The target is excinuclease ABC subunit C from the Terrabacteria group.

Target sequence: MYYVYMLTNQHNTVLYIGVTNNIMRRLQEHRRGEGRAFTAQYKLTKVVYLETSESIMAAIEREKQLKHWSRTKKDALINAKNPQWKDLSLQW

Starting antibody Fv, numbered sequentially along each chain: VH: EVQLVQSGAEVKKPGASVKVSCKASGYTNTYSLSHWVRQAPGQGLEWIGGIDPEYGETFYRRKFQGRVTMTADTSTSTVYMELSSLRSEDTAVYYCARTNYDKGEYLDYWGQGTLVTVSS VL: DVQVTQSPSSLSASVGDRVTITCRSSQSIEYDEGYYYLSWYLHKPGKAPQLLIYEVSNRASGVPDRFSGSGSGTDFTLTISSLQPEDFATYYCQQLYDGQYTFGQGTKVEIK

Computed backbone of the complex, before any changes:
């Protein structure tokens, strides 16, 4: 199972798009500042969007698509499934 | 730092198979895909395919579909590429490479290469 | 499969020269919002390939400012603004499109 996800800060001002095969491990890495300088610098630790795929190449293609969407298009996608912008990882 | 160490050179006859190994070492907290790329003498780089080393999902270049098999052993952090029905055109240096999923389309880490020679 | 073709196949240049290498895909490799997954690699004899440029124009870590990339549609360019002796190598463009990684045939840069 592969995951395409969006991270943000507590103020929802910056979005990061990623892909992983292990969402719990990857989120722990981001929260410890071990993932990327960008996500550590901006404290992007809240998961506001998640998609799953059985195919790694389909997940990569989707992440590539979403990564370069306008912020308006990304917000619309988040708002459709998570209108309150809750941290989806709190139910894991 | 991730390091990729490949198995040694191989000499094979046409029609045989070859299995090349690639062992990853170093710090690897970040998910990555493993890829195989070859270079025949006097030729450029050619992508063969790849594997998710944790879950074993493979994705092959269409040209190699049916002749290549990639496998992974998570207990030894080793991936394998097996190429069957070898022909003289398969003589090449075979590289393993790895991506980082956060920039996951780019081959950041490369092994030293393995020469495979196919001769009658 | 989408094919990529590099031009020229080889070139000779002097230290300090501006060098331009082109990569052309057989069809547009554009993703949404005008985005492309096209990279450039350097390969020296006896060494593993090295990533230079990713996502058309971003330099990889440790790559000198003299290397730059540009392009869109089907046409992409690697430029070396002032060739140095250590830049003697073969250069490859590489694209990811439709789940396939495709390398150009390479451009050998020889120092005069």
């Amino acid at each position: 199972m592969y995951y395409v996800y969006m991270l943000t800060n507590q103020h929802n001002t910056v979005l990061y798009i990623g892909v992983t095969n292990n969402i719990m491990r990857r989120l722990q890495e981001h929260r410890r500042g071990e993932g990327r300088a960008f996500t550590a610098q901006y404290k992007l630790t809240k998961v506001v969007y998640l998609e799953t795929s059985e195919s790694i190449m389909a997940a990569i293609e989707r992440e590539k698509q979403l990564k370069h969407w306008s912020r308006t298009k990304k917000d619309a996608l988040i708002n459709a499934k998570n209108p309150q912008w809750k941290d989806l990882s709190l139910q894991w | 730092e991730v390091q990729l160490v490949q198995s040694g050179a191989e000499v094979k006859k046409p029609g045989a198979s070859v299995k090349v190994s690639c062992k990853a070492s170093g710090y690897t907290n970040t998910y990555s895909l493993s890829h195989w790329v070859r270079q025949a003498p006097g030729q450029g780089l050619e992508w063969i395919g790849g594997i998710d080393p944790e879950y074993g999902e493979t994705f092959y270049r269409r040209k190699f579909q049916g002749r290549v098999t990639m496998t992974a052993d998570t207990s030894t952090s080793t991936v394998y590429m097996e190429l069957s029905s070898l022909r003289s055109e398969d003589t090449a240096v075979y590289y393993c490479a790895r991506t980082n999923y956060d920039k996951g389309e780019y081959l950041d880490y490369w092994g030293q290469g393995t020469l495979v020679t196919v001769s009658s | 499969d989408v094919q990529v073709t590099q031009s020229p196949s080889s070139l000779s240049a002097s230290v300090g020269d501006r060098v331009t290498i082109t990569c052309r895909s057989s069809q547009s490799i554009e993703y949404d919002e005008g985005y492309y997954y096209l990279s450039w690699y350097l390969h020296k004899p006896g060494k593993a390939p090295q990533l230079l440029i990713y996502e058309v124009s971003n330099r990889a870590s440790g790559v000198p400012d003299r290397f730059s990339g540009s392009g869109s549609g089907t046409d992409f360019t690697l430029t070396i603004s002032s060739l140095q002796p250590e830049d003697f190598a073969t250069y490859y463009c590489q694209q990811l499109y439709d789940g396939q990684y495709t390398f150009g045939q390479g451009t050998k840069v020889e120092i005069k």

Every structure here, and every gain, loss or tie, is computed rather than measured.

## Mutant 1

The starting design, the first template, receives heavy-chain Y27W and Y55D. Tyr27 has no lasting target contact, while Tyr55 rests against target Asn21. The mutant is inferior by the score. It has no reliable pose, and the effects of the two changes cannot be separated.

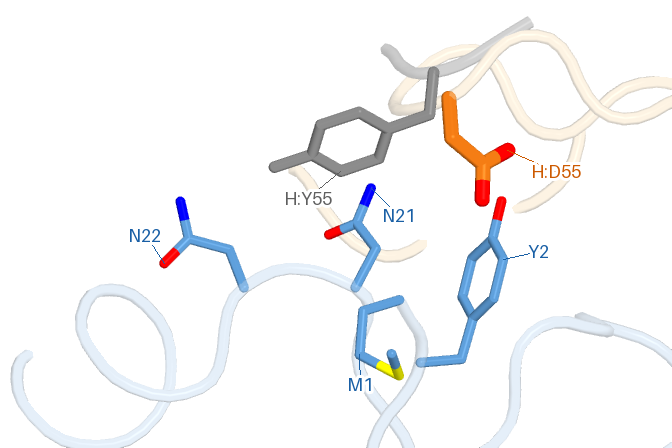
Heavy-chain Y55D overlaid on the template's pose, with the old side chain gray, the new one orange, and target residues including Asn21 and Asn22 blue. Throughout, dashed lines are the polar contacts of just the one model drawn; the text goes by what most predictions agree on, which may be fewer bonds.

## Mutant 2

Heavy-chain E54D shortens a glutamate that hydrogen-bonds to target Asn21 and forms a salt bridge with target Arg25. By the score, the result is inferior. Its placement is uncertain, but aspartate may be too short to serve both partners.

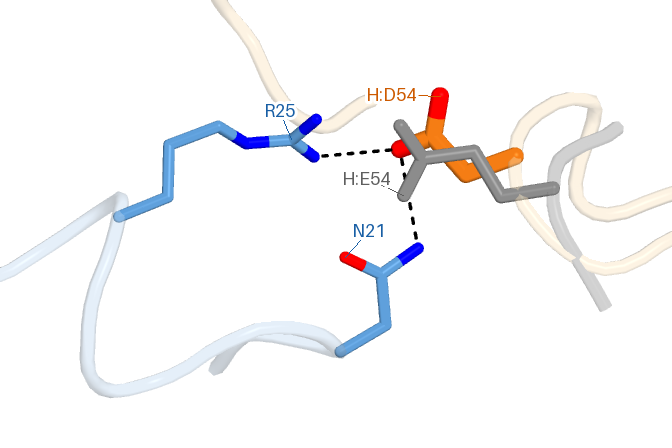
Heavy-chain E54D with target Asn21 and Arg25.

## Mutant 3

Heavy-chain E57M replaces a glutamate that touches target Tyr2, Ser55 and Ile56 and hydrogen-bonds to the Ile56 backbone. The template stays superior by the score. The mutant yields no dependable pose to explain why.

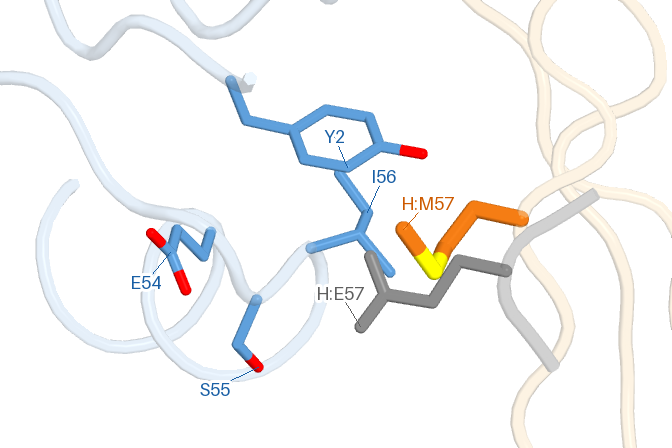
Heavy-chain E57M with target Tyr2, Ser55 and Ile56.

## Mutant 4

Heavy-chain D102E lengthens an aspartate that pairs with target Arg26 and lies against target Arg36. This mutant is superior by the score and becomes the template. Glu102 keeps the Arg26 salt bridge and now also packs against that arginine, suggesting that the extra methylene improves the fit.

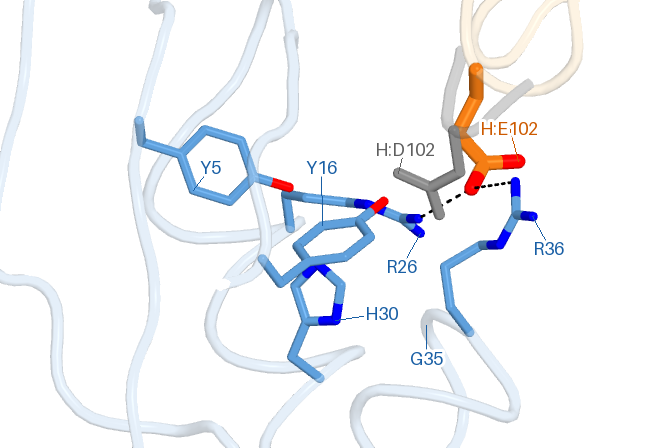
Heavy-chain D102E with target Arg26 and Arg36.

## Mutant 5

Heavy-chain Y101F removes the hydroxyl from a ring lying on target Val19, Thr20, Ile56 and Ile60, while light-chain Y37D replaces a ring touching target Lys64. Superior by the score, the pair is carried forward. Phe101 retains its contacts and adds target Asn21, and Asp37 forms a salt bridge with Lys64. Either a less polar ring on this largely hydrophobic patch or the new charge pair could be responsible.

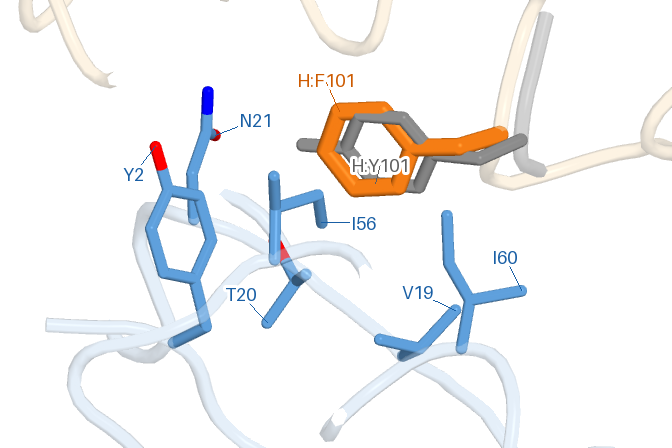
Heavy-chain Y101F with target Val19, Thr20, Ile56 and Ile60.

## Mutant 6

Heavy-chain E54A removes the carboxylate that engages target Asn21 and Arg25. Light-chain G99D adds one where the backbone hydrogen-bonds to target Glu61. The combination is inferior by the score. Ala54 only grazes Asn21, while Asp99 keeps the backbone bond and touches target Met57. The lost salt bridge is a plausible cost, though Asp99 may contribute.

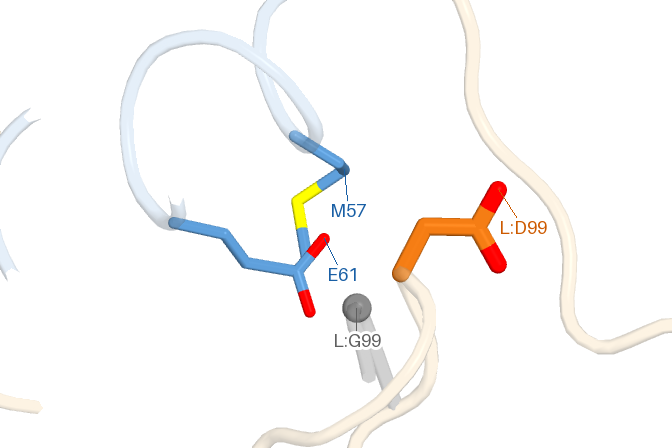
Light-chain G99D with target Met57 and Glu61.

## Mutant 7

Heavy-chain E57M is repeated on the current template, where Glu57 touches only target Tyr2. It proves inferior by the score. Met57 keeps that contact and light-chain Tyr101 gains one with target Met57, so the contacts do not explain the decline.

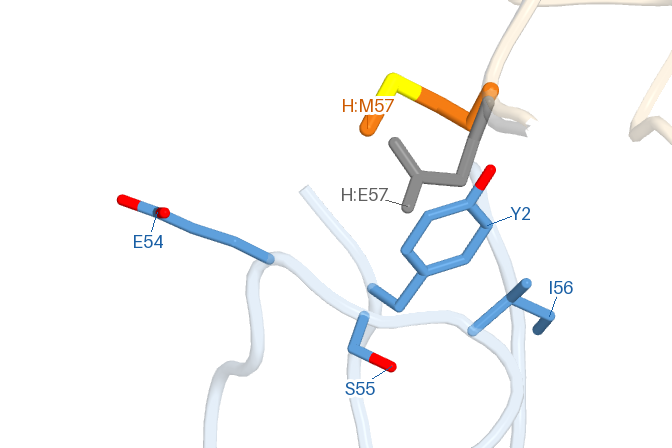
Heavy-chain E57M with target Tyr2, Glu54, Ser55 and Ile56.

## Mutant 8

Heavy-chain L33T puts a smaller, more polar residue where leucine meets target Ile56. The mutant is far inferior by the score and cannot be placed with confidence. Threonine probably fails to provide the same hydrophobic cover for Ile56.

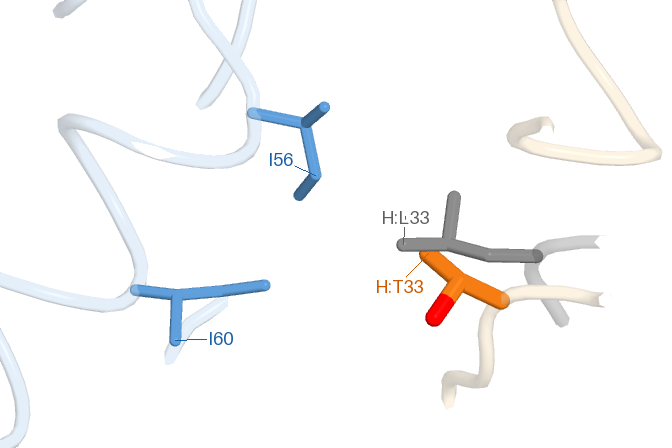
Heavy-chain L33T with target Ile56 and Ile60.

## Mutant 9

Heavy-chain F59M swaps the ring lying on target Ile56 and Met57 for a flexible side chain. By the score, this is far inferior. Both contacts survive, but heavy-chain Glu54 loses its salt bridge and heavy-chain Tyr31 loses target Arg26 and Glu29. The rigid ring may help position the neighboring loops.

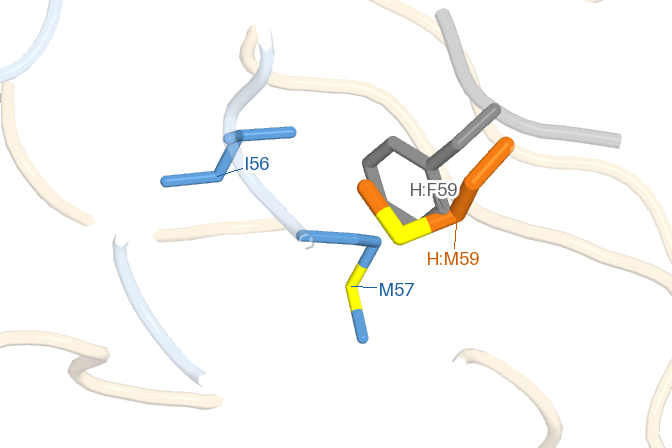
Heavy-chain F59M with target Ile56 and Met57.

## Mutant 10

Heavy-chain Y55K and E102Y come together. Tyr55 touches target Asn21 and hydrogen-bonds to target Asn22, and Glu102 currently pairs with target Arg26 and Arg36. The outcome is inferior by the score. Lys55 hydrogen-bonds to the Asn21 backbone, and Tyr102 to target Thr20 and both arginines. These neutral bonds may not repay the lost salt bridges, although neither change is tested alone.

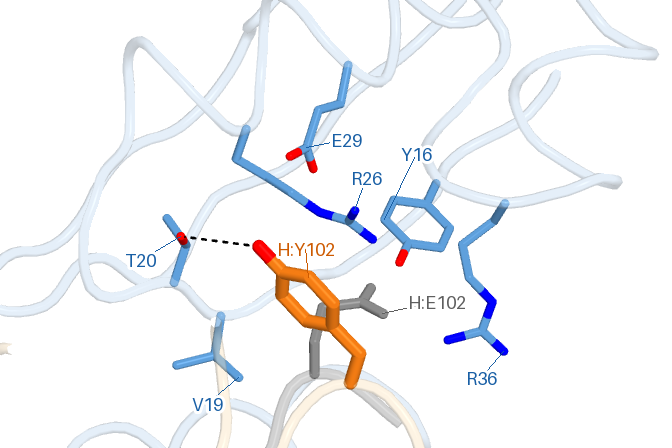
Heavy-chain E102Y with target Thr20, Arg26 and Arg36.

## Mutant 11

Heavy-chain L107V alters a residue without a persistent target contact, and light-chain L96E replaces a leucine touching target Met57. Together they are far inferior by the score. Val107 still makes no stable contact. Glu96 pairs with target Lys64 but sits close to target Glu61, so repulsion may outweigh the new bridge. Val107 could also disturb the antibody's own packing.

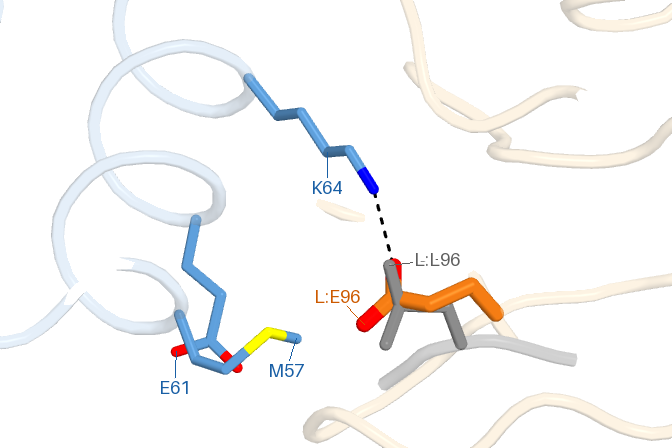
Light-chain L96E with target Met57, Glu61 and Lys64.

## Mutant 12

Light-chain D32G removes a side chain that touches and hydrogen-bonds to target Trp69. The mutant is superior by the score and takes over as the template. Gly32 merely brushes target Gln65, His68 and Trp69, but light-chain Glu33 gains a backbone-to-backbone hydrogen bond with His68. Glycine's flexibility may let the loop settle into this arrangement.

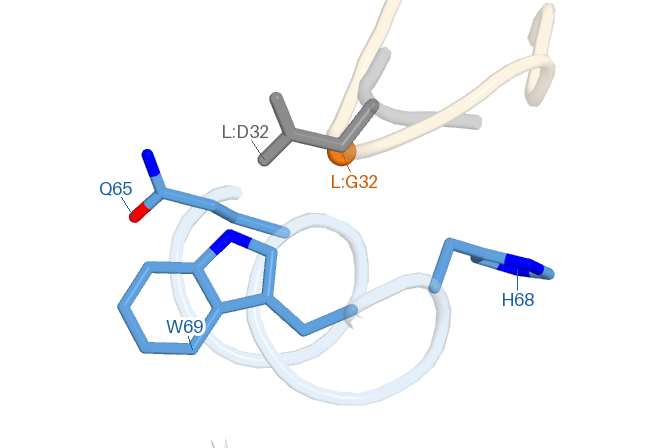
Light-chain D32G with target Gln65, His68 and Trp69.

## Mutant 13

Light-chain Y31H and Y35I replace two rings on target Lys64. Tyr31 also hydrogen-bonds to target Glu61, while Tyr35 bonds to Lys64 and touches target His68. The template is far superior by the score. His31 keeps only Lys64 and Ile35 only His68. Losing both hydrogen bonds and some aromatic packing probably hurts, with each change's share unknown.

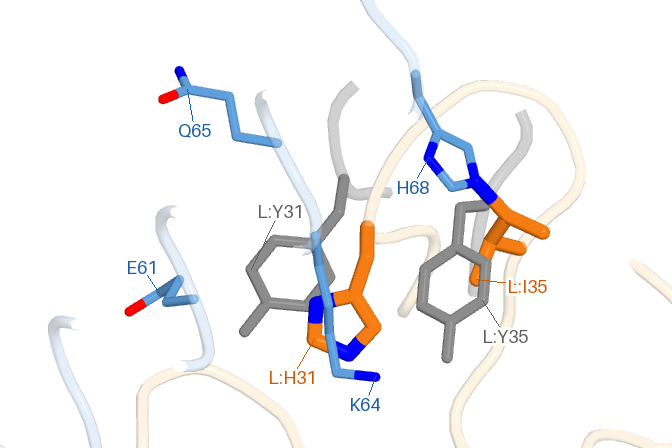
Light-chain Y31H and Y35I with target Glu61, Lys64 and His68.

## Mutant 14

Heavy-chain E54D returns on this template, where Glu54 still engages target Asn21 and Arg25. It is far inferior by the score. Asp54 holds Asn21 but loses the Arg25 salt bridge, and heavy-chain Thr30 and Tyr31 lose contacts too. Negative charge apparently needs glutamate's reach here.

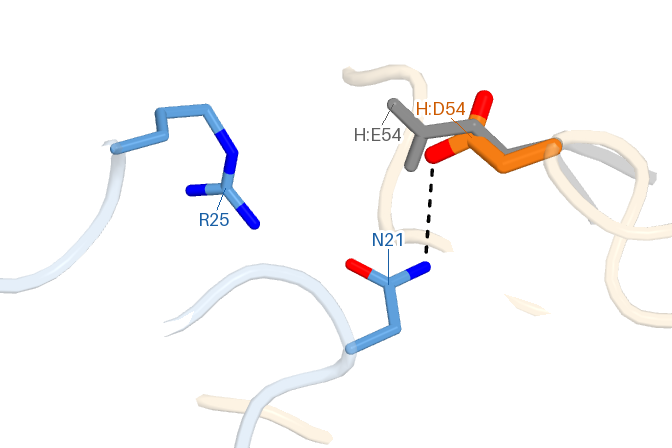
Heavy-chain E54D beside target Asn21 and Arg25.

## Mutant 15

Heavy-chain E54G removes the whole side chain that links to target Asn21 and Arg25. By the score, the mutant is far inferior. Gly54 makes no lasting contact, and heavy-chain Thr30 and Tyr31 again lose partners, suggesting that glutamate steadies this whole region.

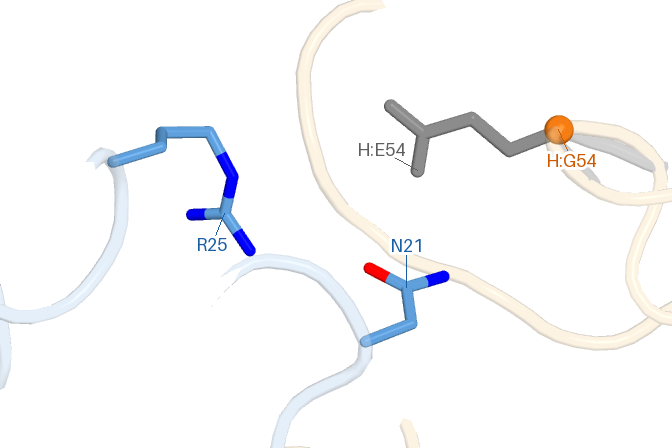
Heavy-chain E54G with target Asn21 and Arg25.

## Mutant 16

Heavy-chain D52N neutralizes an aspartate hydrogen-bonded to target Tyr2 and Asn21, and heavy-chain Y55S removes the ring contacting target Asn21 and Asn22. The pair is far inferior by the score. No trustworthy pose emerges, but either change could disrupt the network around Asn21.

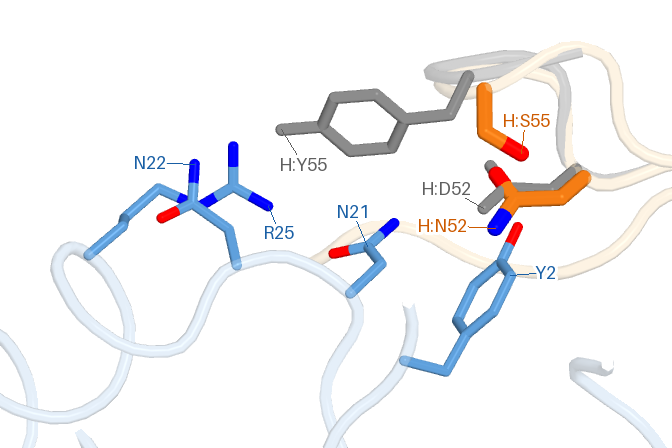
Heavy-chain D52N and Y55S overlaid on the template's pose, with target Tyr2, Asn21 and Asn22.

## Mutant 17

Heavy-chain Y31N replaces a tyrosine that lies along target Arg25, Arg26 and Glu29, hydrogen-bonding to Arg25 and Glu29. Light-chain L96I reshapes the side chain on target Met57. This mutant is inferior by the score. Asn31 only skims target Asn21 and Arg25, and Ile96 trades Met57 for a faint contact with target Lys64. Lost packing at either site could account for the result.

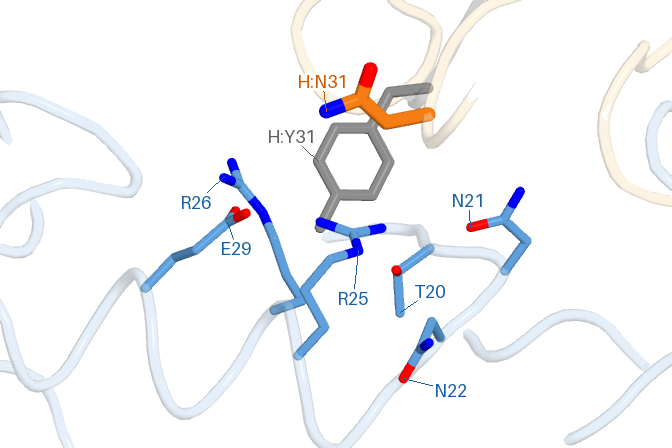
Heavy-chain Y31N with target Asn21, Arg25, Arg26 and Glu29.

## Mutant 18

Heavy-chain E105M replaces a glutamate that touches target Ile60 and pairs with target Lys64. The mutant is about level by the score, and the template stays. Met105 lies against target Met57 and Ile60, while Lys64 loses its salt bridges to both this position and light-chain Asp37. Hydrophobic packing may offset those losses.

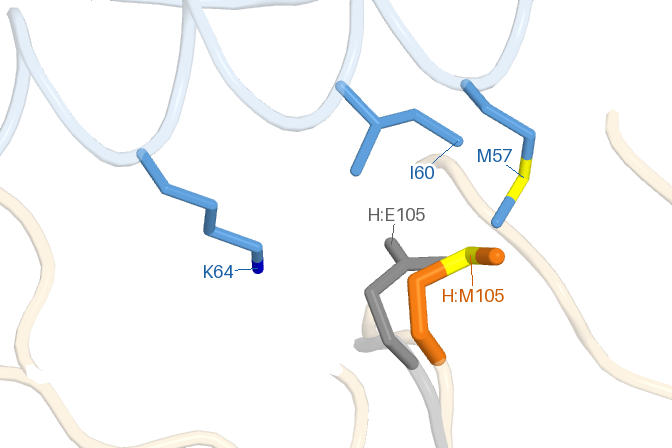
Heavy-chain E105M with target Met57, Ile60 and Lys64.

## Overall result

The best design is mutant 12, carrying heavy-chain Y101F and D102E and light-chain D32G and Y37D. By the score it is far superior to the start, and its interface is predicted with confidence.

Final sequence: VH: EVQLVQSGAEVKKPGASVKVSCKASGYTNTYSLSHWVRQAPGQGLEWIGGIDPEYGETFYRRKFQGRVTMTADTSTSTVYMELSSLRSEDTAVYYCARTNFEKGEYLDYWGQGTLVTVSS VL: DVQVTQSPSSLSASVGDRVTITCRSSQSIEYGEGYYDLSWYLHKPGKAPQLLIYEVSNRASGVPDRFSGSGSGTDFTLTISSLQPEDFATYYCQQLYDGQYTFGQGTKVEIK

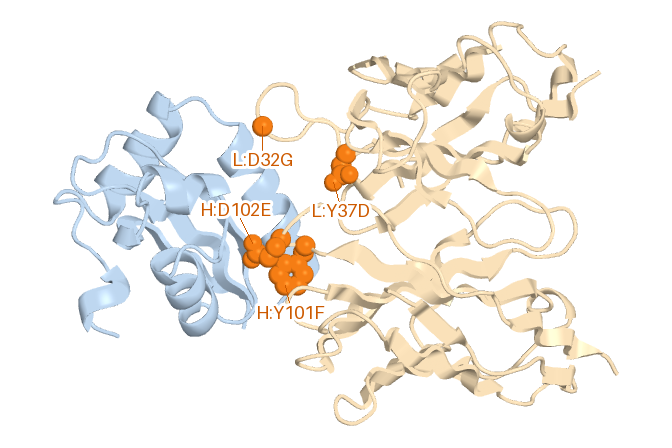
The whole final complex, with the target pale blue, the binder pale orange and side chains that differ from the start as orange spheres.

## What the predictions favor

Around target Asn21, Arg25 and Arg26, the predictions favor long acidic side chains, with glutamate preferred to aspartate at heavy-chain 54 and 102. Heavy-chain Tyr31, Asp52 and Tyr55 complete this polar network, though they are only tested in paired changes. Nearby, heavy-chain 57 fares better as glutamate than as methionine.

The hydrophobic patch of target Ile56, Met57 and Ile60 is predicted to suit leucine at heavy-chain 33 and aromatic rings at heavy-chain 59 and 101. Along target Glu61, Lys64 and His68, the favored light chain has tyrosines at 31 and 35, glycine at 32 and aspartate at 37. The Lys64 salt bridges appear replaceable, since heavy-chain 105 tolerates methionine.

The predictions argue against shortening heavy-chain Glu54, making the residues over target Ile56 smaller or more flexible, and, more tentatively, placing an acid at light-chain 96 beside target Glu61.